# Fitting a minibinder to a charged and greasy site on acylphosphatase

How can a small protein grip a surface where charged side chains lie beside greasy ones, many of them on loops? Charges need partners to repay the water they lose, while nonpolar groups need close-fitting cover. This was the problem posed to a 90-residue minibinder by an acylphosphatase from Paraburkholderia.

Target: MDADDEDEALETRLVQVRGQVQGIGYREACVRQARAVGVTGWVRNRMDGSVEVMLQGSPEQLANMCAWLNDGMSAALVDELEVTEVPPPFARFDYFERLPTL

Starting binder: PSMKERVRRFLRLLYELMEKILEVPDEEIEKGFNAAVDELRYLEEVVRGMPEELRVVEELLELMAGARTPEERREAIRRAMELIKRYLAQ

Computed backbone of the complex, before any changes:
């Protein structure tokens, strides 16, 4: 059984967001935006001051979400947005959530 | 996963954070301690409708309250980790 139809539009990206992005509500805004766009995955703070985001969705959904991560929140001063494609097979996420800092 | 299972997973990850905080030098402990309190405040909001989980989170926040020195903060974290471990063993 080939799962092509269920996974053809589904991509997964790991995003590292650097800049002044912690302590300003960025994670909460990220959760709201991901849910509005239809992206699943998670967001967390890192101890090095960055925000790490796992995004899963269609290429269009992920492009929308990455654009928002870069400049969609005026309070955030994003210096760098590093995107890494996660190759299949990848874990399936059914919702978008905040995880603890790690 | 059920909401209870998601809370338990969150607490396991928070335990991991607390382990890492105990490894940092004294001059860095406040930053890690404040990160742990921030995560507990967030979890408190998440569990507002879950009486048993809320009680545990409020007890964790109480353990963290009033810790000012590096050693007080380490001790608060150690006690919080013990409570988390006991809760997760149920």
């Amino acid at each position: 059984m080939d799962a092509d139809d269920e996974d053809e539009a589904l991509e997964t990206r790991l995003v590292q967001v650097r800049g002044q992005v912690q302590g300003i509500g960025y994670r909460e805004a990220c959760v709201r935006q991901a849910r509005a766009v239809g992206v699943t995955g998670w967001v967390r703070n890192r101890m090095d001051g960055s925000v790490e985001v796992m995004l899963q969705g269609s290429p269009e959904q992920l492009a929308n979400m990455c654009a928002w991560l870069n400049d969609g929140m005026s309070a955030a001063l994003v210096d760098e947005l590093e995107v890494t494609e996660v190759p299949p097979p990848f874990a399936r996420f059914d919702y978008f959530e905040r995880l603890p800092t790690l | 996963p059920s909401m209870k299972e998601r809370v338990r997973r969150f607490l396991r990850l928070l335990y991991e954070l607390m382990e890492k905080i105990l490894e940092v030098p004294d001059e860095e402990i406040e930053k890690g301690f404040n990160a742990a309190v921030d995560e507990l405040r967030y979890l408190e909001e998440v569990v507002r409708g879950m009486p048993e989980e809320l009680r545990v989170v409020e007890e964790l926040l109480e353990l963290m309250a009033g810790a000012r020195t590096p050693e007080e903060r380490r001790e608060a974290i150690r006690r919080a980790m013990e409570l988390i471990k006991r809760y997760l063993a149920q």

Nothing here was measured: the structures were predicted, and each effect on binding was judged from the model's assessment of the interface.

At the start, the binder's first helix lay along the target's Y95, E97 and L99 to T101, and reached its M47. The second helix faced the target's R27 and R98. Each step edited the best design so far, called the parent.

## 1. E39→H

The binder's E39, on helix 2, formed salt bridges with target R27 and R98, lay against P100, and hydrogen-bonded to T101 and its backbone. With histidine there, the design ranked far worse. The model could not place it reliably, probably because a mostly neutral ring cannot replace a carboxylate between two arginines.

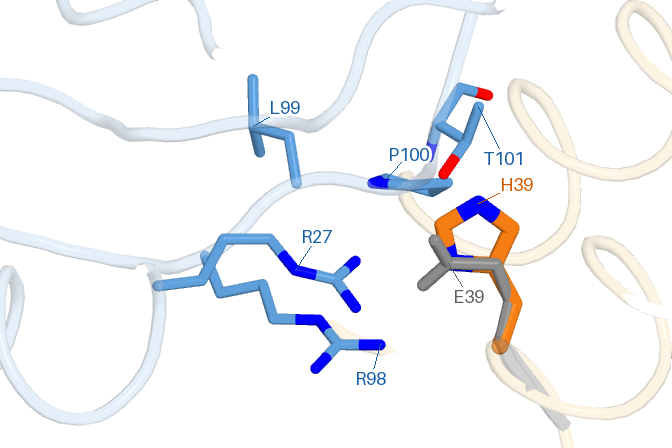
E39→H laid onto the parent's pose, with the old side chain gray, the new one orange, and target residues including R27, R98 and T101 blue. Dashes in these pictures mark polar contacts in a single prediction; the description keeps to bonds found in a majority of the models.

## 2. K20→L

On helix 1, K20 only grazed the target's L102. Leucine ranked worse. It did settle against L102, so the added nonpolar contact apparently did not repay the loss of lysine's charge or reach.

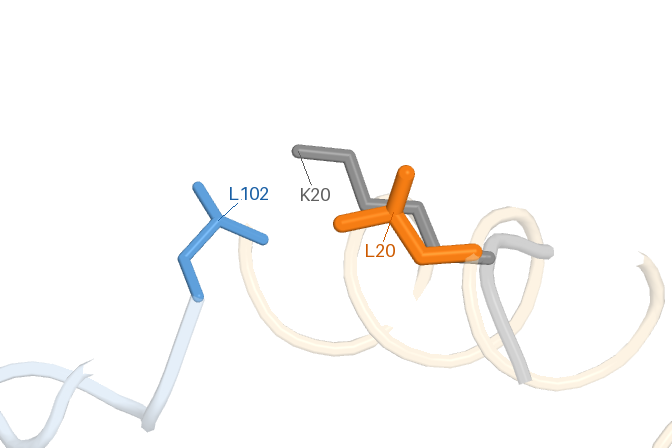
K20→L beside target L102.

## 3. K20→Y + D38→Q

The same lysine changed along with D38, a helix 2 acid paired with target R27 and R98. By the model, binding became far less likely, and no dependable complex emerged. Lost salt bridges were a plausible cause, though neither edit was tested alone.

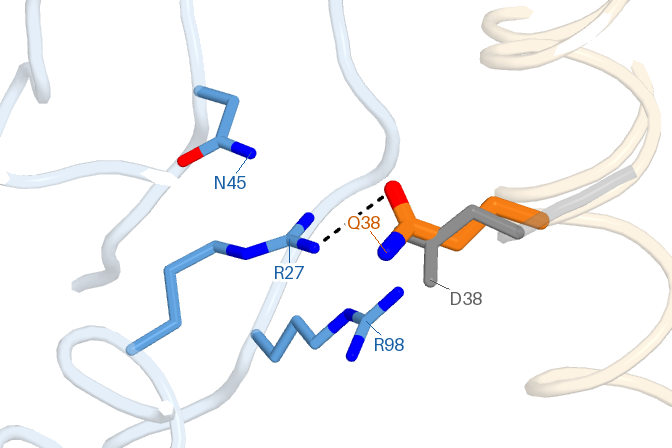
D38→Q with target R27, N45 and R98.

## 4. K20→R

Arginine next replaced the lysine at the fringe of target L102. The ranking hardly moved, and the parent stayed. Arginine met L102 as leucine had, but without the penalty, hinting that a long, positive side chain suited this position.

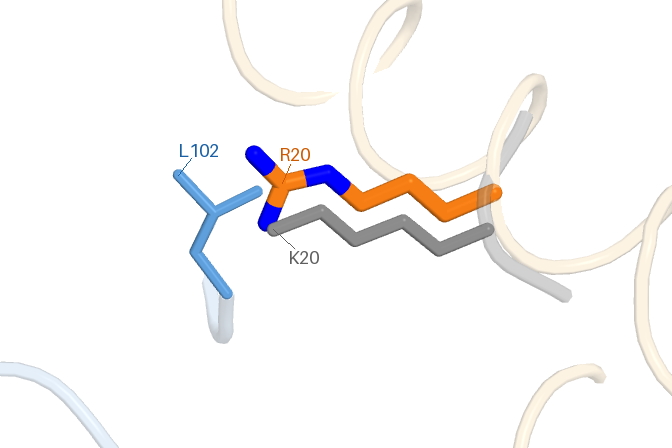
K20→R beside target L102.

## 5. R6→K + F10→A + E16→M + E39→P

On helix 1, R6 touched target Y95 near the like-charged R35, F10 covered target L99 and P100, and E16 skimmed L102. Editing these with the arginine-binding E39 gave a far worse ranking and no trustworthy placement. Proline removed a charge and may have distorted helix 2, while alanine offered little cover; either could have sufficed.

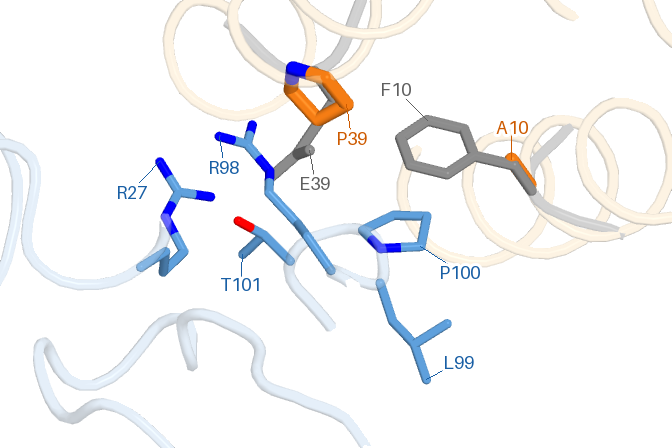
E39→P and F10→A laid onto the parent's pose, near target R27 and R98 to T101.

## 6. F10→V

This time only the ring over target L99 and P100 changed. The design ranked far worse, and its position became uncertain. Valine is greasy too, but was probably too short, and its branching suits helices poorly.

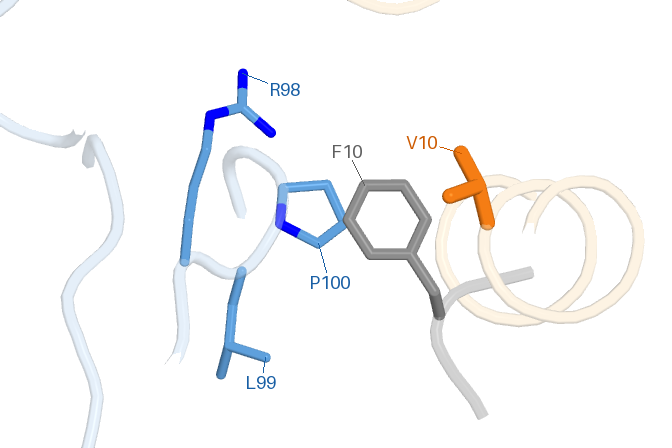
F10→V with target R98, L99 and P100.

## 7. K31→I + E39→Y

On helix 2, K31 hydrogen-bonded to the backbone of target M47, while E39 held both target arginines. The model judged this variant far less likely to bind and found no convincing arrangement. Isoleucine's side chain cannot hydrogen-bond, but given step 1, the missing acid alone might have explained it.

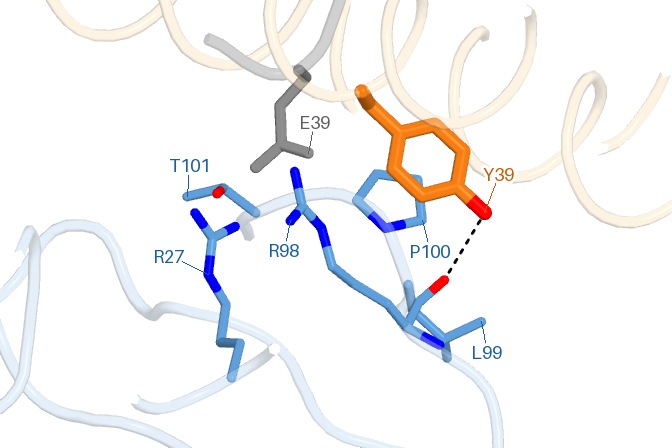
E39→Y among target R27 and R98 to T101.

## 8. L17→K

L17, on helix 1, nestled against target M47 and T101. Lysine ranked far worse. No reliable complex was predicted, presumably because a charge was costly to bury against methionine without a partner.

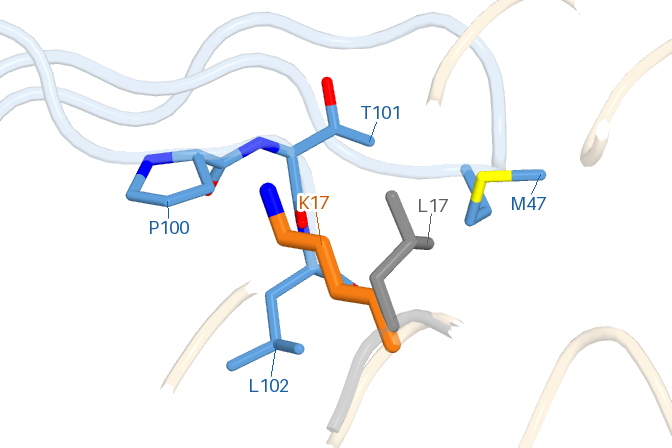
L17→K laid onto the parent's pose, near target M47 and P100 to L102.

## 9. L17→F

The same leucine, against target M47 and T101, became phenylalanine. This design ranked better and became the parent. The ring kept both contacts and reached target L102, while the binder's L14 came to rest on target P100. A larger nonpolar group seemed to fill the space more fully.

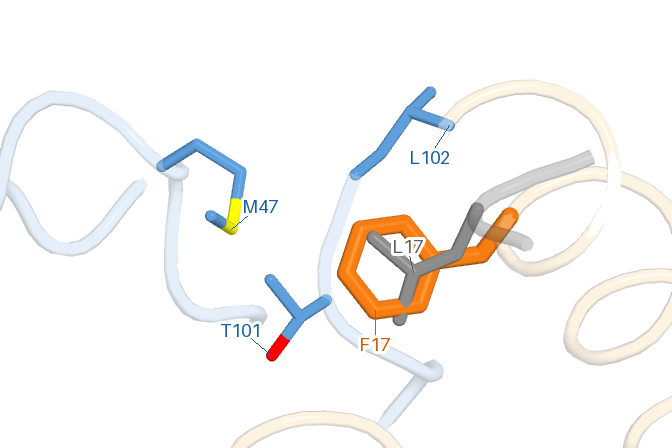
L17→F with target M47, T101 and L102.

## 10. Y42→H

Y42, on helix 2, leaned against target R98. Histidine made binding less likely, by the model, and was not kept. It still touched R98, so the contacts offered no clear explanation.

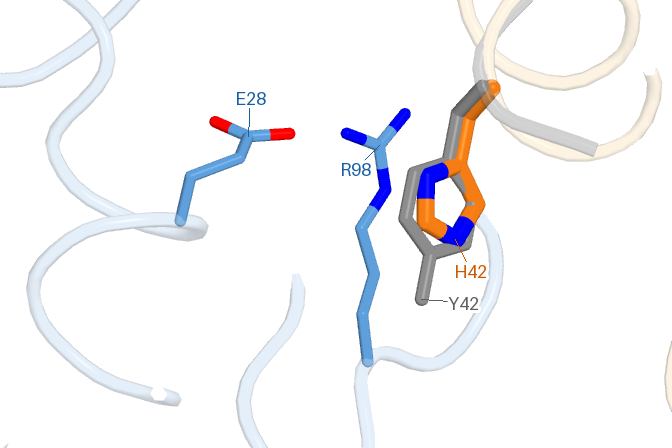
Y42→H with target E28 and R98.

## 11. L14→A

Alanine replaced the helix 1 leucine that had recently met target P100. The result ranked worse. The remaining methyl scarcely reached the proline, suggesting that leucine's bulk had provided useful cover.

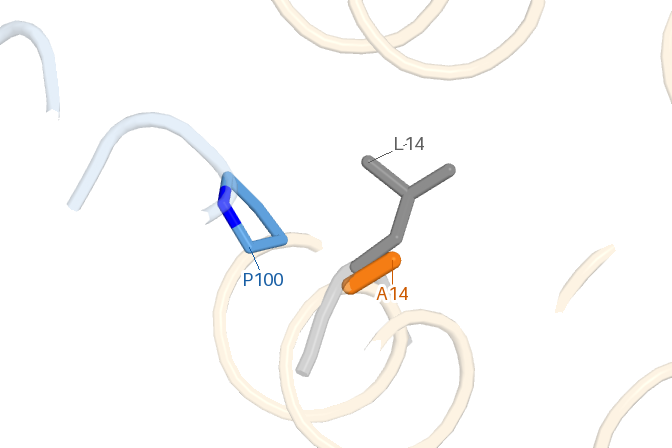
L14→A beside target P100.

## 12. G32→Y + Y42→H

On helix 2, G32 made only glancing contact with target M47, and Y42 still rested on target R98. Together the edits ranked better, and both were carried forward.

Y32 lay against target M47 and hydrogen-bonded to its backbone, while H42 stayed on R98. The binder's K31 let go of M47 as its K20 moved in, and its E16 replaced F17 against target L102. Because histidine alone had hurt this same parent, the gain most likely came from tyrosine, whose ring and hydroxyl could serve both parts of the methionine.

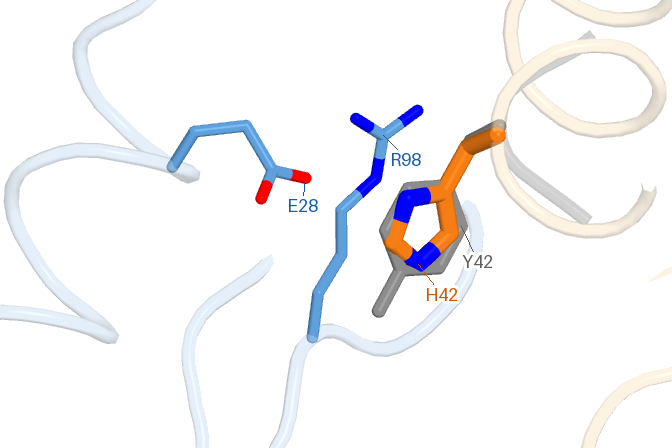
Y42→H, one of the paired edits, with target E28 and R98.

## 13. R6→I + F17→Y + K20→E + E39→Q

In this parent, R6 touched target Y95, F17 met target M47 and T101, K20 spanned target M47 and L102, and E39 bridged the arginines. The variant ranked far worse and could not be placed with confidence. Glutamine kept glutamate's shape without its charge, making it a suspect, though the other edits clouded the case.

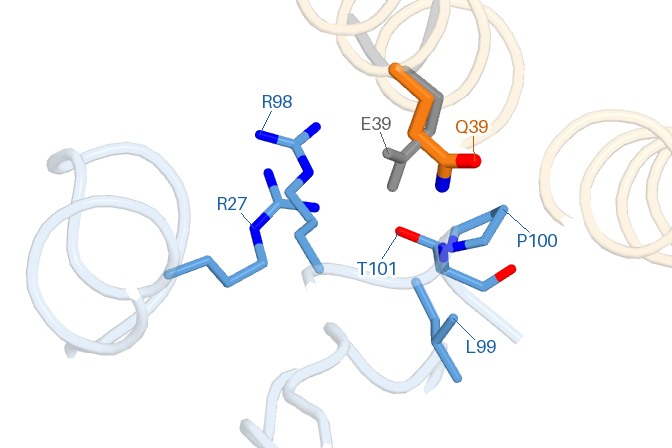
E39→Q laid onto the parent's pose, near target R27, R98 and T101.

## 14. R6→A + F10→M + F17→V + E39→S

These edits reached the binder residues facing, in turn, target Y95, L99 and P100, M47 and T101, and the arginine pair. Predicted binding became far less likely, with no settled geometry. Losing two rings and an acid probably weakened packing and charge pairing together.

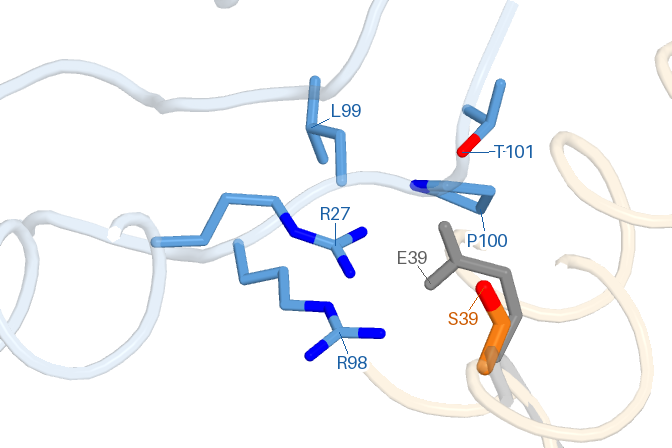
E39→S laid onto the parent's pose, near target R27, R98 and T101.

## 15. E58→R

E58, on the binder's third helix, had no lasting contact with the target. Reversing its charge left the ranking about level and the parent in place. Arginine found no steady partner either, as expected away from the interface.

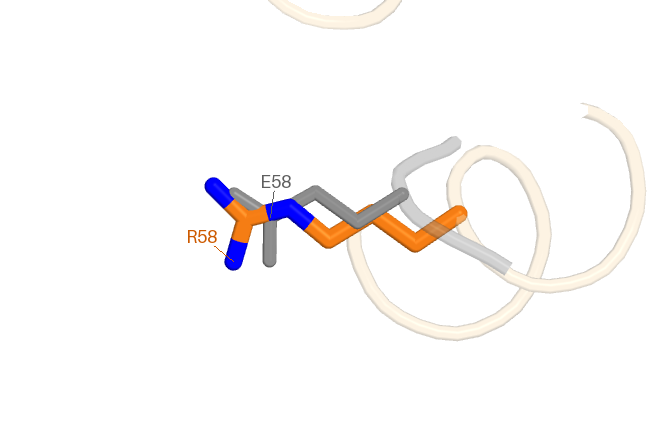
E58→R, with no target residue near enough to draw.

## 16. P1→M + F10→Y + E39→D + V46→Q

The binder's terminal P1 touched target Y95, F10 covered target L99 and P100, and E39 held the arginines and T101; V46, on helix 2, had no regular partner. The combination ranked better and became the parent.

D39 preserved the salt bridges and hydrogen bonds, Y10 kept the ring's contacts, and the binder's D38 gained a backbone hydrogen bond with target R98. M1 only brushed Y95, and Q46 stayed unengaged. The shorter acid may have drawn helix 2 closer, but no single edit could be credited.

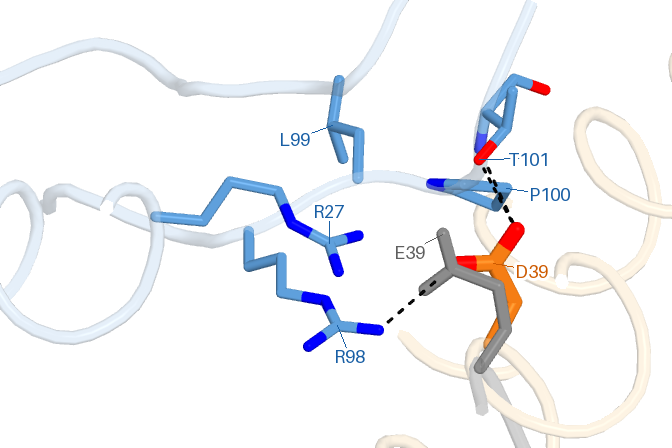
E39→D among target R27 and R98 to T101.

## 17. A35→Q

A35, on helix 2, lay just within reach of target T101. Glutamine ranked about the same and was not adopted. It made a hydrogen bond to target Q22, which perhaps merely replaced bonds to water.

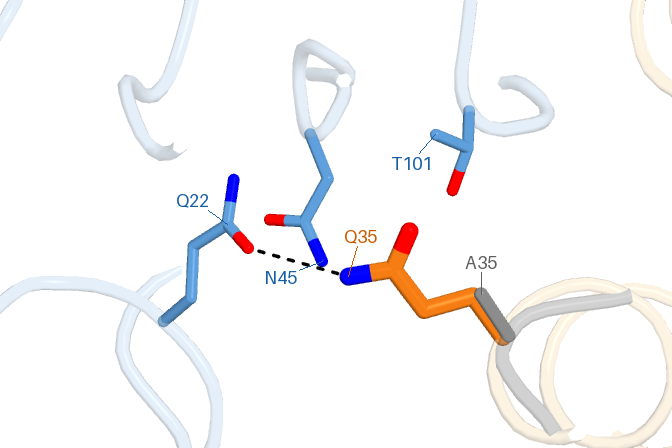
A35→Q with target Q22, N45 and T101.

## 18. Y10→E + E16→N + K20→R + V37→R

Y10 covered target L99 and P100, E16 met target L102, and K20 touched both L102 and M47; V37, on helix 2, had no stable contact. This set ranked far worse, leaving the complex ill-defined. Suspicion fell on placing an acid over nonpolar residues, although four edits had come together.

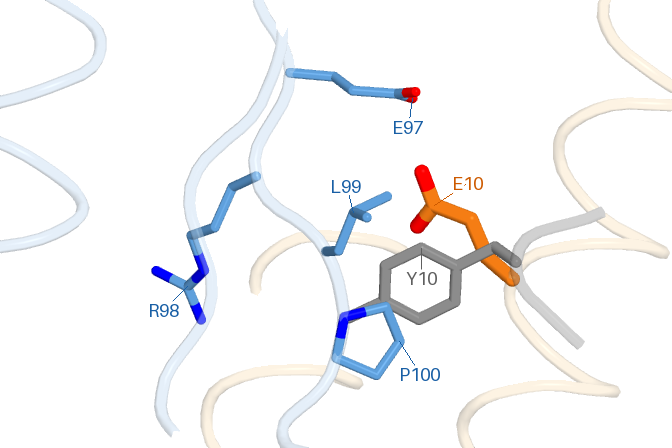
Y10→E, one of the combined edits, with target E97 to P100.

## 19. Y10→E

Here the tyrosine over target L99 and P100 changed alone. The model rated the design far less likely to bind. Glutamate still touched P100 but sat near the target's negative E97, and both it and the binder's L13 lost L99. Repulsion and poorer cover were the likely causes, enough to account for step 18.

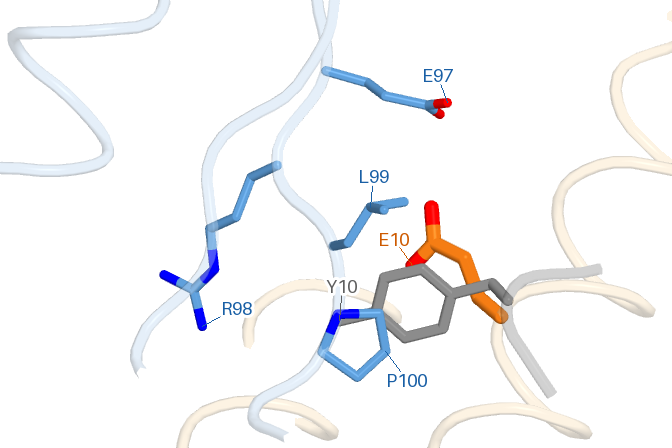
Y10→E alone, with target E97 to P100.

## What the target asked of a binder

The best design came from step 16 and ranked far better than the start, with a confidently predicted interface. It carried P1→M + F10→Y + L17→F + G32→Y + E39→D + Y42→H + V46→Q.

Final binder: MSMKERVRRYLRLLYEFMEKILEVPDEEIEKYFNAAVDDLRHLEEQVRGMPEELRVVEELLELMAGARTPEERREAIRRAMELIKRYLAQ

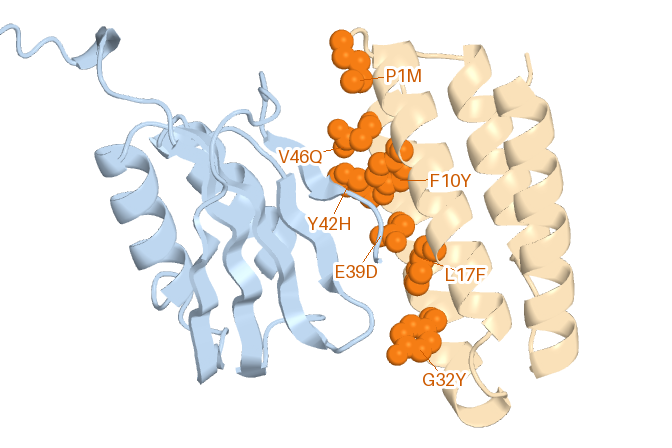
The final complex, with the target pale blue, the binder pale orange, and side chains that differ from the start as orange spheres.

The predictions favored acids at binder positions 38 and 39, facing target R27 and R98, with 39 also hydrogen-bonding to T101. Beside these, they favored nonpolar cover: an aromatic ring at 10 and leucine at 14 over the target's L99–P100 patch, joined by the untested L13. Around target M47, they preferred phenylalanine at 17 and tyrosine at 32, with lysine or arginine acceptable at 20. Histidine at 42 was carried along but was unfavorable alone.

They argued against removing either acid, shrinking positions 10 or 14, or putting glutamate at 10 or lysine at 17. An extra contact at the rim, as at 20 or 35, was not enough by itself to raise the predicted chance of binding.